The target was a PilZ domain-containing protein from Nitrospirota.

Target sequence: MEQEQRQNQRFPVRFRSSFTSLNIVGGDGALVDLSLRGCRIDSAVEVRPGTSLELRIQVSEDEPPLRAQEAVVRWSRPRQFGLEFVTLAPEEWARLQHTVTQLELHPYQRVAADGDSQAA

Starting minibinder: QKYGFSEEEIEEYFELVEDEELREEFRREYYSKKSEREVVKLIMTELIKAFFRRKGYPKEDIEEYLRQHDNYPKNAKENLRSLAEFLRKQ

This is the structural model for those sequences.
């Protein structure tokens, strides 16, 4: 229970991202939340549920993008879709775990305008 | 179903399995003409565990990775090579 809850916990973020697919879908977007199991992306690109994407996330300007070899679109709506991570190499998963731990320790917050900021 | 591992390659992977009892069991199963795929999956699982243990991860996180990221059928040869390279380094 506690382990599953922690794995599903989502943290609000604003990371640049890019994604590609074998067919016709490629584009850019912004991650608006992140968990160990998936993320939500704001993007003008429309994708269909069930689509498999390769995802790159710029977590820090000083590091290479975090890479998921495969993520699957679980739901889609105008300008936003949700991804579940399917395949990350062990090293990339370690990077994801580290990123999520840092977000847990230093949550994304907006001072003075917190009532208008997005929520995860 | 065959990955085409040379004897030298597969023996190297056996030697990287830390638990000697499991190592010998996997070796027996591999040469018994049972499914190579099943034994290779078991070896890869042990090497992934060793990777995360060396990095200091608790068992719960290792189990979560294994549950969510089953690359075994697609990338076994590449993944074993990569894991072996990591585990050989000081």
């Amino acid at each position: 229970m506690e382990q599953e809850q922690r794995q599903n916990q989502r943290f609000p973020v604003r990371f640049r991202s890019s994604f590609t697919s074998l067919n016709i879908v490629g584009g850019d977007g912004a991650l608006v939340d992140l968990s160990l199991r998936g993320c939500r992306i704001d993007s003008a690109v429309e994708v269909r549920p069930g689509t498999s994407l390769e995802l790159r996330i710029q977590v820090s300007e000083d590091e290479p993008p975090l890479r998921a070899q495969e993520a699957v679109v679980r739901w889609s709506r105008p300008r936003q879709f949700g991804l579940e991570f399917v395949t990350l190499a062990p090293e990339e998963w370690a990077r994801l775990q580290h990123t999520v731990t840092q977000l847990e320790l230093h949550p994304y917050q907006r001072v003075a305008a917190d009532g208008d900021s997005q929520a995860a | 179903q065959k990955y085409g591992f040379s004897e030298e390659e597969i023996e190297e992977y056996f030697e990287l399995v830390e638990d000697e009892e499991l190592r010998e069991e996997f070796r027996r199963e591999y040469y018994s003409k049972k499914s190579e795929r099943e034994v290779v999956k078991l070896i890869m699982t042990e090497l992934i565990k060793a990777f995360f243990r060396r990095k200091g991860y608790p068992k719960e996180d290792i189990e979560e990775y294994l549950r969510q990221h089953d690359n075994y059928p697609k990338n076994a040869k590449e993944n074993l090579r990569s894991l072996a390279e990591f585990l050989r380094k000081q």

All structures and changes in binding here were computed, not measured.

The first variant changed binder tyrosine 57 to phenylalanine, lysine 59 to glutamate, proline 73 to valine and asparagine 79 to aspartate, and predicted binding went down. Only Tyr57 had made steady contact, touching target Ala94 and Gln97 and hydrogen-bonding to the Ala94 backbone. The variant could not be placed reliably, and no single mutation could be blamed.

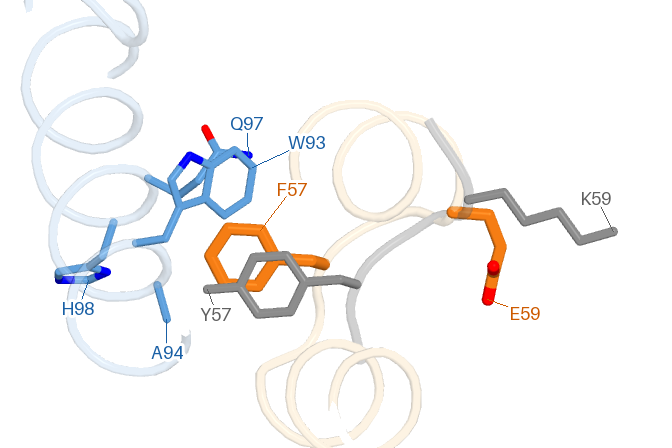
Tyrosine 57 to phenylalanine and lysine 59 to glutamate, with old side chains gray, new ones orange, and target residues, including Ala94 and Gln97, blue. In every panel, a dashed line is a polar contact in that particular model; the description keeps to bonds found in a majority of the models.

My guess from the modelling was that tyrosine 65 to glutamate weakened binding. The tyrosine had rested against target Pro90 and Trp93 and hydrogen-bonded to the Leu88 backbone. Glutamate gave no dependable arrangement, probably because a charged group suited that nonpolar surface poorly.

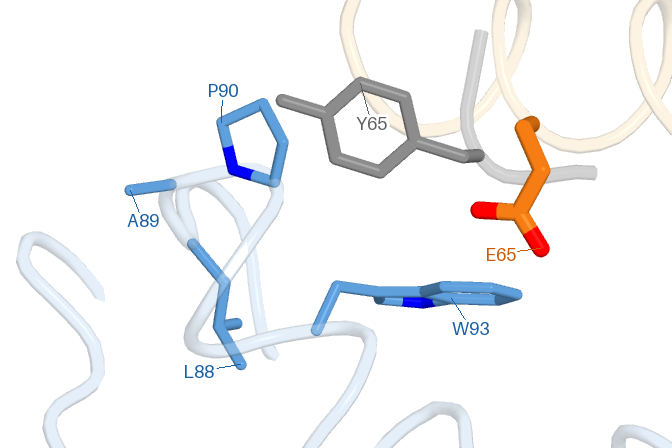
Tyrosine 65 to glutamate, overlaid on the earlier pose, with target Leu88, Pro90 and Trp93.

The asparagine 79 to aspartate mutant was expected to bind more avidly than the parent sequence. Asparagine had lacked a steady partner, whereas aspartate, a good hydrogen-bond acceptor, bonded to target Gln69. That apparently outweighed binder His69 losing its packing against target Leu88, and this variant became the parent sequence.

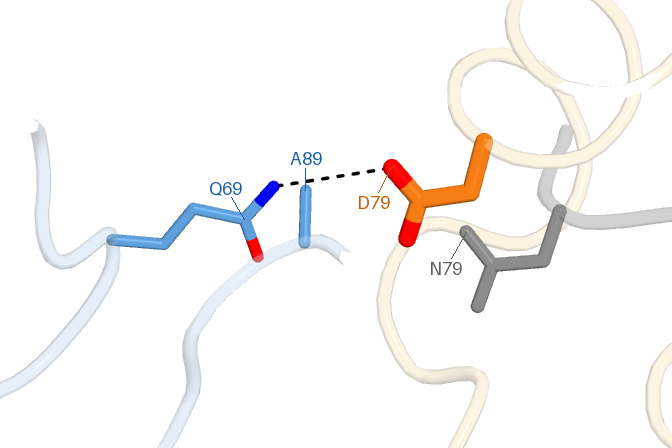
Asparagine 79 to aspartate, with target Gln69 and Ala89.

Changing phenylalanine 51 to tyrosine in the binder produced looser predicted binding than the parent sequence had. Both rings lay against target Pro90 and Glu91, so the contacts did not explain the drop.

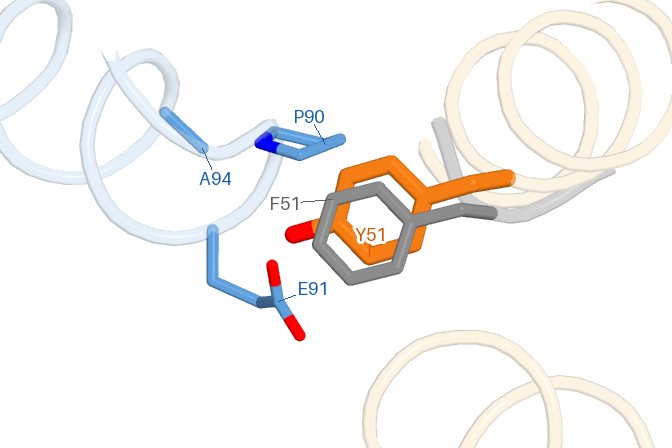
Phenylalanine 51 to tyrosine, with target Pro90, Glu91 and Ala94.

Consider tyrosine 57 to isoleucine, which greatly improved predicted binding. This loop residue lost its hydrogen bond but still touched target Ala94 and Gln97, while binder Phe52 gained packing against the former and binder Asp61 against the latter. The compact, branched side chain may have let its neighbours settle closer. The mutation was kept.

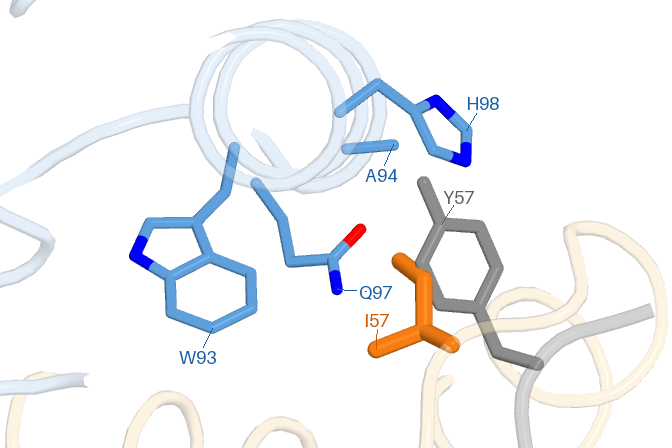
Tyrosine 57 to isoleucine, with target Ala94 and Gln97.

Phenylalanine 51 to tryptophan, tyrosine 65 to arginine, arginine 67 to aspartate and glutamine 68 to tryptophan were tried together; binding dropped sharply, per the model. Binder Arg67 had sat near the like-charged target Arg37, but any relief was apparently outweighed. The other original residues had supplied ring contacts with target Pro90 and hydrogen bonds to the Leu88 and Leu36 backbones. No trustworthy complex emerged.

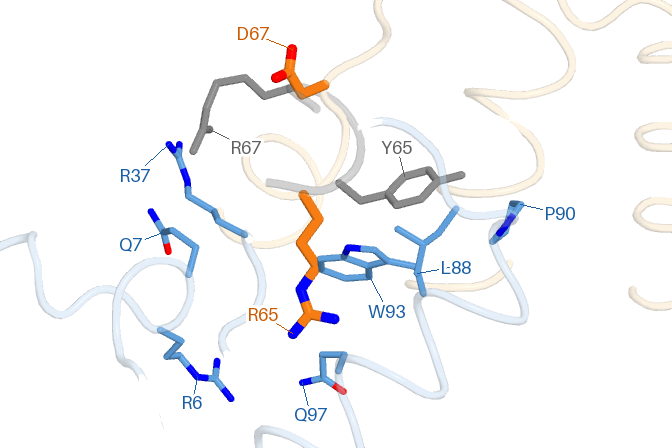
Tyrosine 65 to arginine and arginine 67 to aspartate, overlaid on the earlier pose, with target Arg37, Pro90 and Trp93.

With phenylalanine 52 to isoleucine, predicted binding went far down. The ring had reached from the binder's third helix across target Pro90, Trp93 and Ala94. Isoleucine left the placement uncertain, suggesting that hydrophobicity could not replace the ring's reach and flat face.

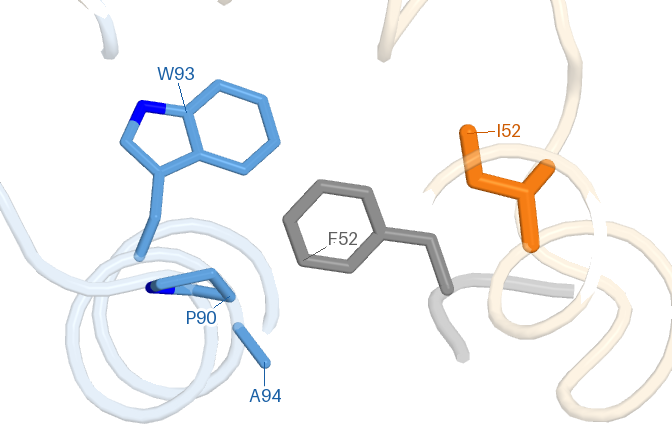
Phenylalanine 52 to isoleucine, overlaid on the earlier pose, with target Pro90, Trp93 and Ala94.

My reading of the prediction was that isoleucine 57 to glycine weakened binding severely. Glycine had no side chain to offer target Ala94 and Gln97 and may have loosened the loop. No convincing fit was found.

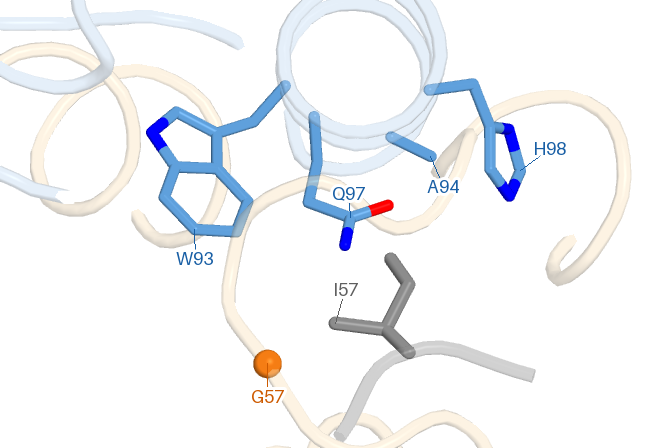
Isoleucine 57 to glycine, overlaid on the earlier pose, with target Ala94 and Gln97.

The isoleucine 57 to asparagine mutant was expected to bind far less avidly than the parent sequence. Asparagine, similar in size but polar, gave no reliable complex, so the spot beside target Ala94 and Gln97 seemed to need nonpolar bulk.

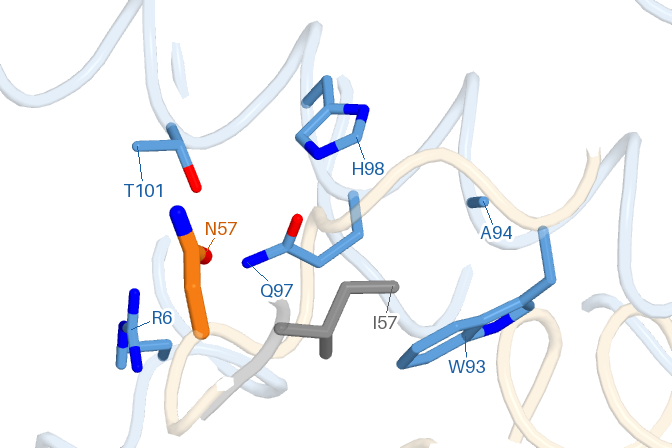
Isoleucine 57 to asparagine, overlaid on the earlier pose, with target Ala94 and Gln97.

Compared with the parent sequence, isoleucine 48 to tyrosine produced much looser computed binding. Isoleucine had nestled against target Pro90. The longer ring may have crowded that contact, though the structure was too uncertain to tell.

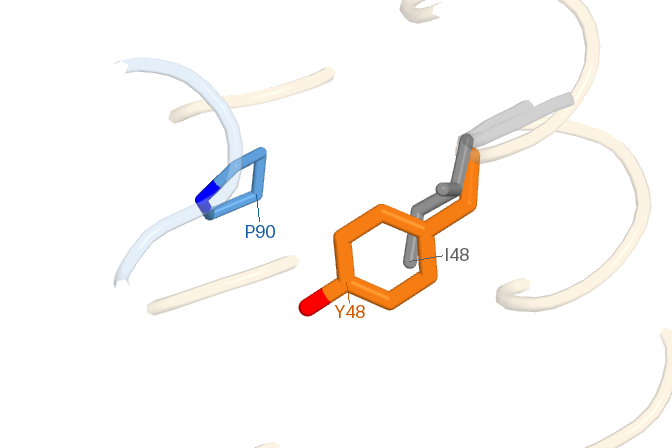
Isoleucine 48 to tyrosine, with target Pro90.

Consider lysine 55 to methionine, which left predicted binding about the same. Neither residue touched the target consistently, which probably made the swap harmless. The parent sequence kept its lysine.

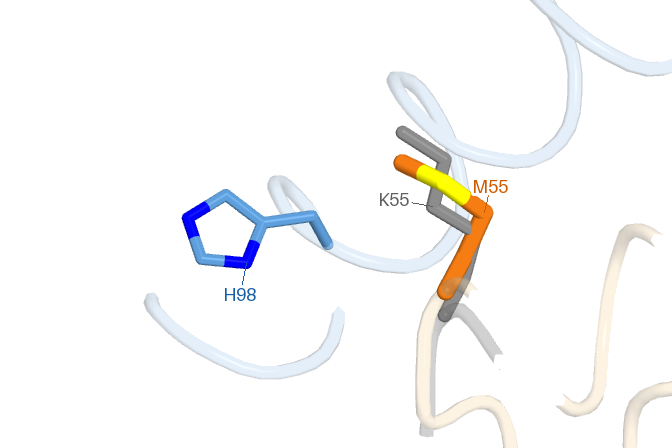
Lysine 55 to methionine, with target His98.

Next came phenylalanine 51 to tyrosine, aspartate 61 to leucine, tyrosine 65 to phenylalanine and histidine 69 to isoleucine; modelled binding fell steeply. Leucine could not reproduce Asp61's salt bridge to target Arg6 or its hydrogen bond to Gln97, and phenylalanine lacked Tyr65's hydroxyl for the target's Leu88 backbone. These losses plausibly mattered, but they came together and the binder's position was unresolved.

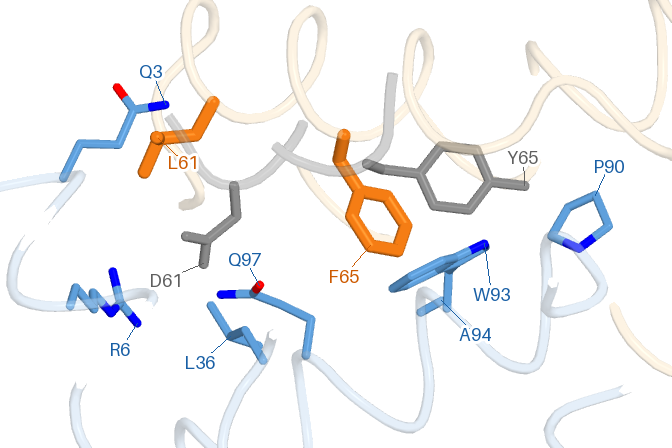
Tyrosine 65 to phenylalanine and aspartate 61 to leucine, with target Arg6, Trp93 and Gln97.

What happened with tyrosine 65 to proline was that predicted binding plunged. The binder sat differently, and proline merely grazed target Gln97 instead of engaging Leu88, Pro90 and Trp93. Besides removing the aromatic ring, it probably distorted the binder's fourth helix.

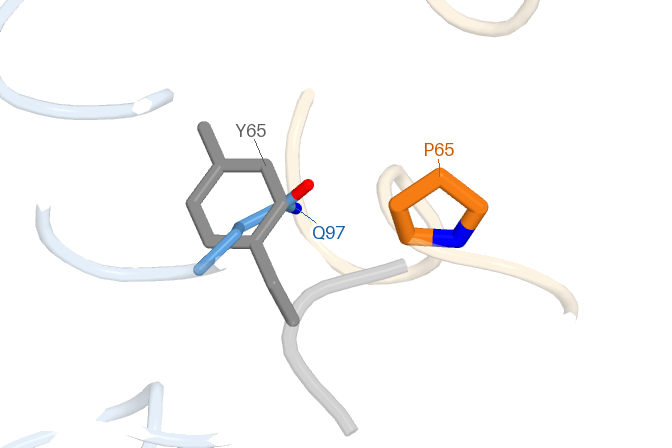
Tyrosine 65 to proline, with the old binder overlaid on the new pose and target Gln97 drawn.

For phenylalanine 52 to glutamine, aspartate 61 to glycine, glutamate 64 to isoleucine and arginine 67 to glutamate, my guess from the modelling was much weaker binding. The variant gave up a ring against target Pro90 and Trp93, plus the acids that had paired with target Arg6 and Arg37. It had no settled placement, and any of these losses could have contributed.

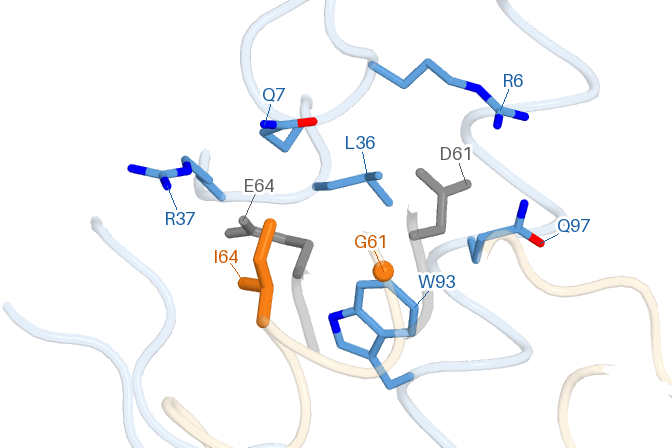
Aspartate 61 to glycine and glutamate 64 to isoleucine, overlaid on the earlier pose, with target Arg6, Gln7 and Arg37.

The variant combining isoleucine 48 to leucine, isoleucine 57 to methionine, glutamate 60 to aspartate and aspartate 61 to tyrosine was expected to bind far less avidly. Of two binder acids paired with target Arg6, one was shortened and one removed, while the side chains facing target Pro90 and Ala94 changed shape. No credible structure emerged to separate these effects.

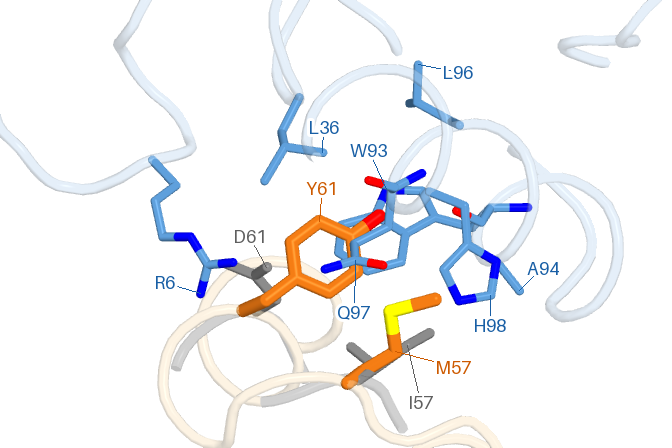
Aspartate 61 to tyrosine and isoleucine 57 to methionine, overlaid on the earlier pose, with target Arg6, Ala94 and Gln97.

Phenylalanine 14 to isoleucine, phenylalanine 51 to tyrosine, proline 58 to serine and histidine 69 to asparagine together produced tighter predicted binding. Binder Asn69 kept a hydrogen bond to the target's Leu88 backbone, and binder Tyr51, unfavorable alone earlier, still met target Pro90 and Glu91. Binder Ile14 and Ser58 made no steady contact. Binder Arg67 no longer sat near target Arg37, perhaps easing repulsion, but no one mutation could be credited. All four were carried forward.

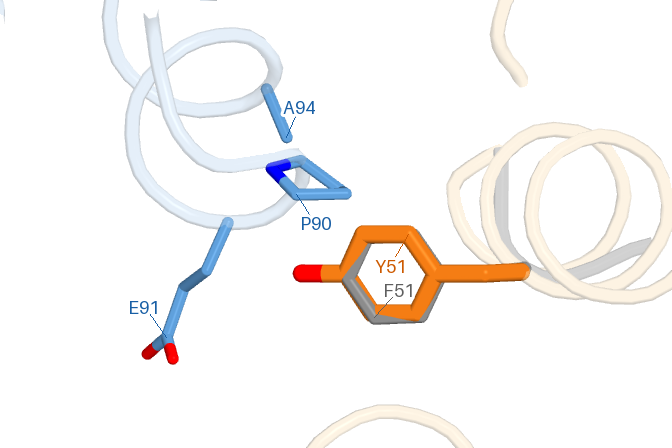
Phenylalanine 51 to tyrosine, with target Pro90, Glu91 and Ala94.

Consider phenylalanine 26 to threonine, lysine 55 to valine, glutamate 64 to phenylalanine and proline 73 to leucine, which together improved computed binding. Binder position 64 traded its salt bridge with target Arg37 for ring contacts spanning Gln7, Leu36, Arg37 and Trp93. Binder Val55 made a backbone hydrogen bond to target His98, while binder Thr26 and Leu73 had no steady partners.

Elsewhere, binder Glu60 and Asp61 gained hydrogen bonds to target Gln7. Binder Asn71 bonded to the target's Val86 backbone, as binder Asn69 lost its bond to target Leu88. The broader packing may have helped, though it was not tested alone. This variant became the parent sequence.

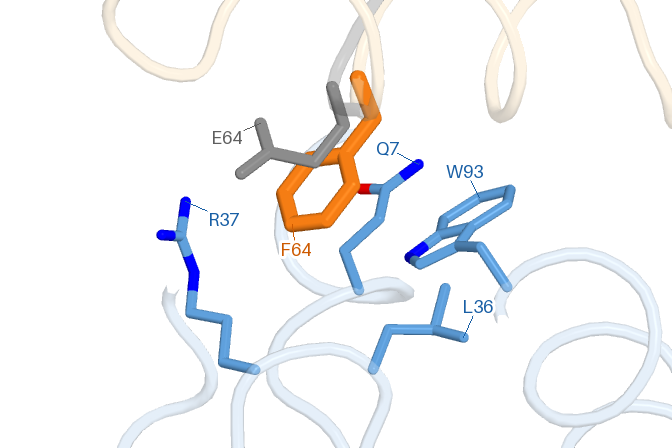
Glutamate 64 to phenylalanine, with target Gln7, Leu36, Arg37 and Trp93.

Tyrosine 65 to asparagine was tried; binding dropped heavily, per the model. The variant had no clear placement, and asparagine was probably too short and polar to cover target Pro90 and Trp93 while reaching the Leu88 backbone.

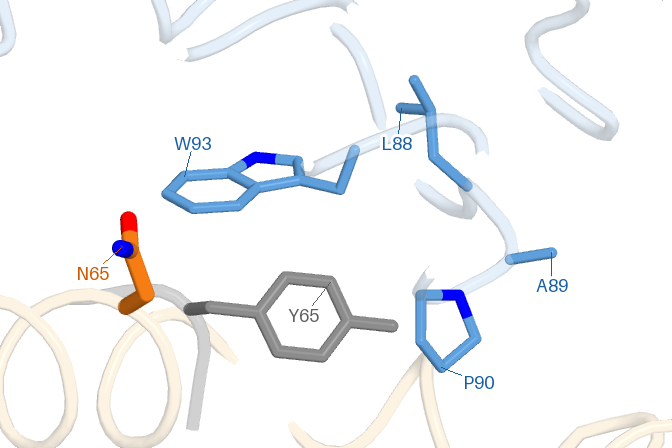
Tyrosine 65 to asparagine, overlaid on the earlier pose, with target Leu88, Pro90 and Trp93.

The best design was the variant that introduced Phe64, with a confidently modelled interface and far better predicted binding than the start.

Final sequence: QKYGFSEEEIEEYIELVEDEELREETRREYYSKKSEREVVKLIMTELIKAYFRRVGISKEDIEFYLRQNDNYLKNAKEDLRSLAEFLRKQ

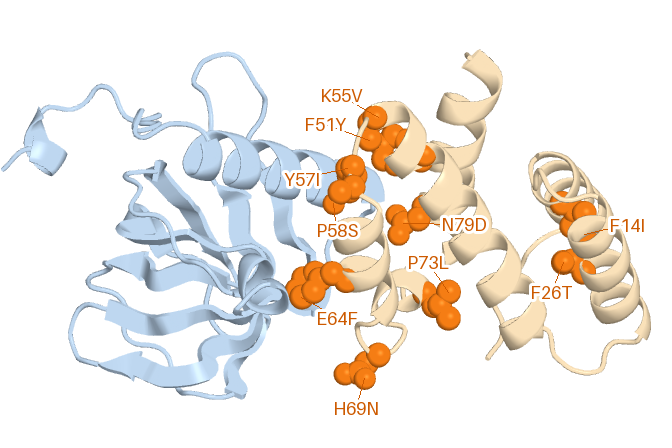
The final complex, with the target pale blue, the binder pale orange and side chains that differ from the start as orange spheres.

Overall, the predictions favored a close-fitting, largely nonpolar cover over target Pro90, Trp93 and Ala94, built from binder Ile48, Tyr51, Phe52, Ile57, Phe64, Tyr65 and Leu83. Single mutations supported an aromatic ring at 52, tyrosine at 65 with its bond to the target's Leu88 backbone, and compact, branched hydrophobic side chains at 48 and 57.

Around that core, the predictions favored acids: binder Asp61 facing target Arg6, Gln7 and Gln97, and binder Asp79, which ended up against target Ala89 and Pro90 while binder Asn75 bonded to target Gln69. The evidence for Asp61 and Phe64 came only from contacts and combined mutations. The changes to avoid, by these predictions, were glutamate, asparagine or proline at binder position 65, glycine or asparagine at 57, loss of the ring at 52, and a bulky tyrosine at 48.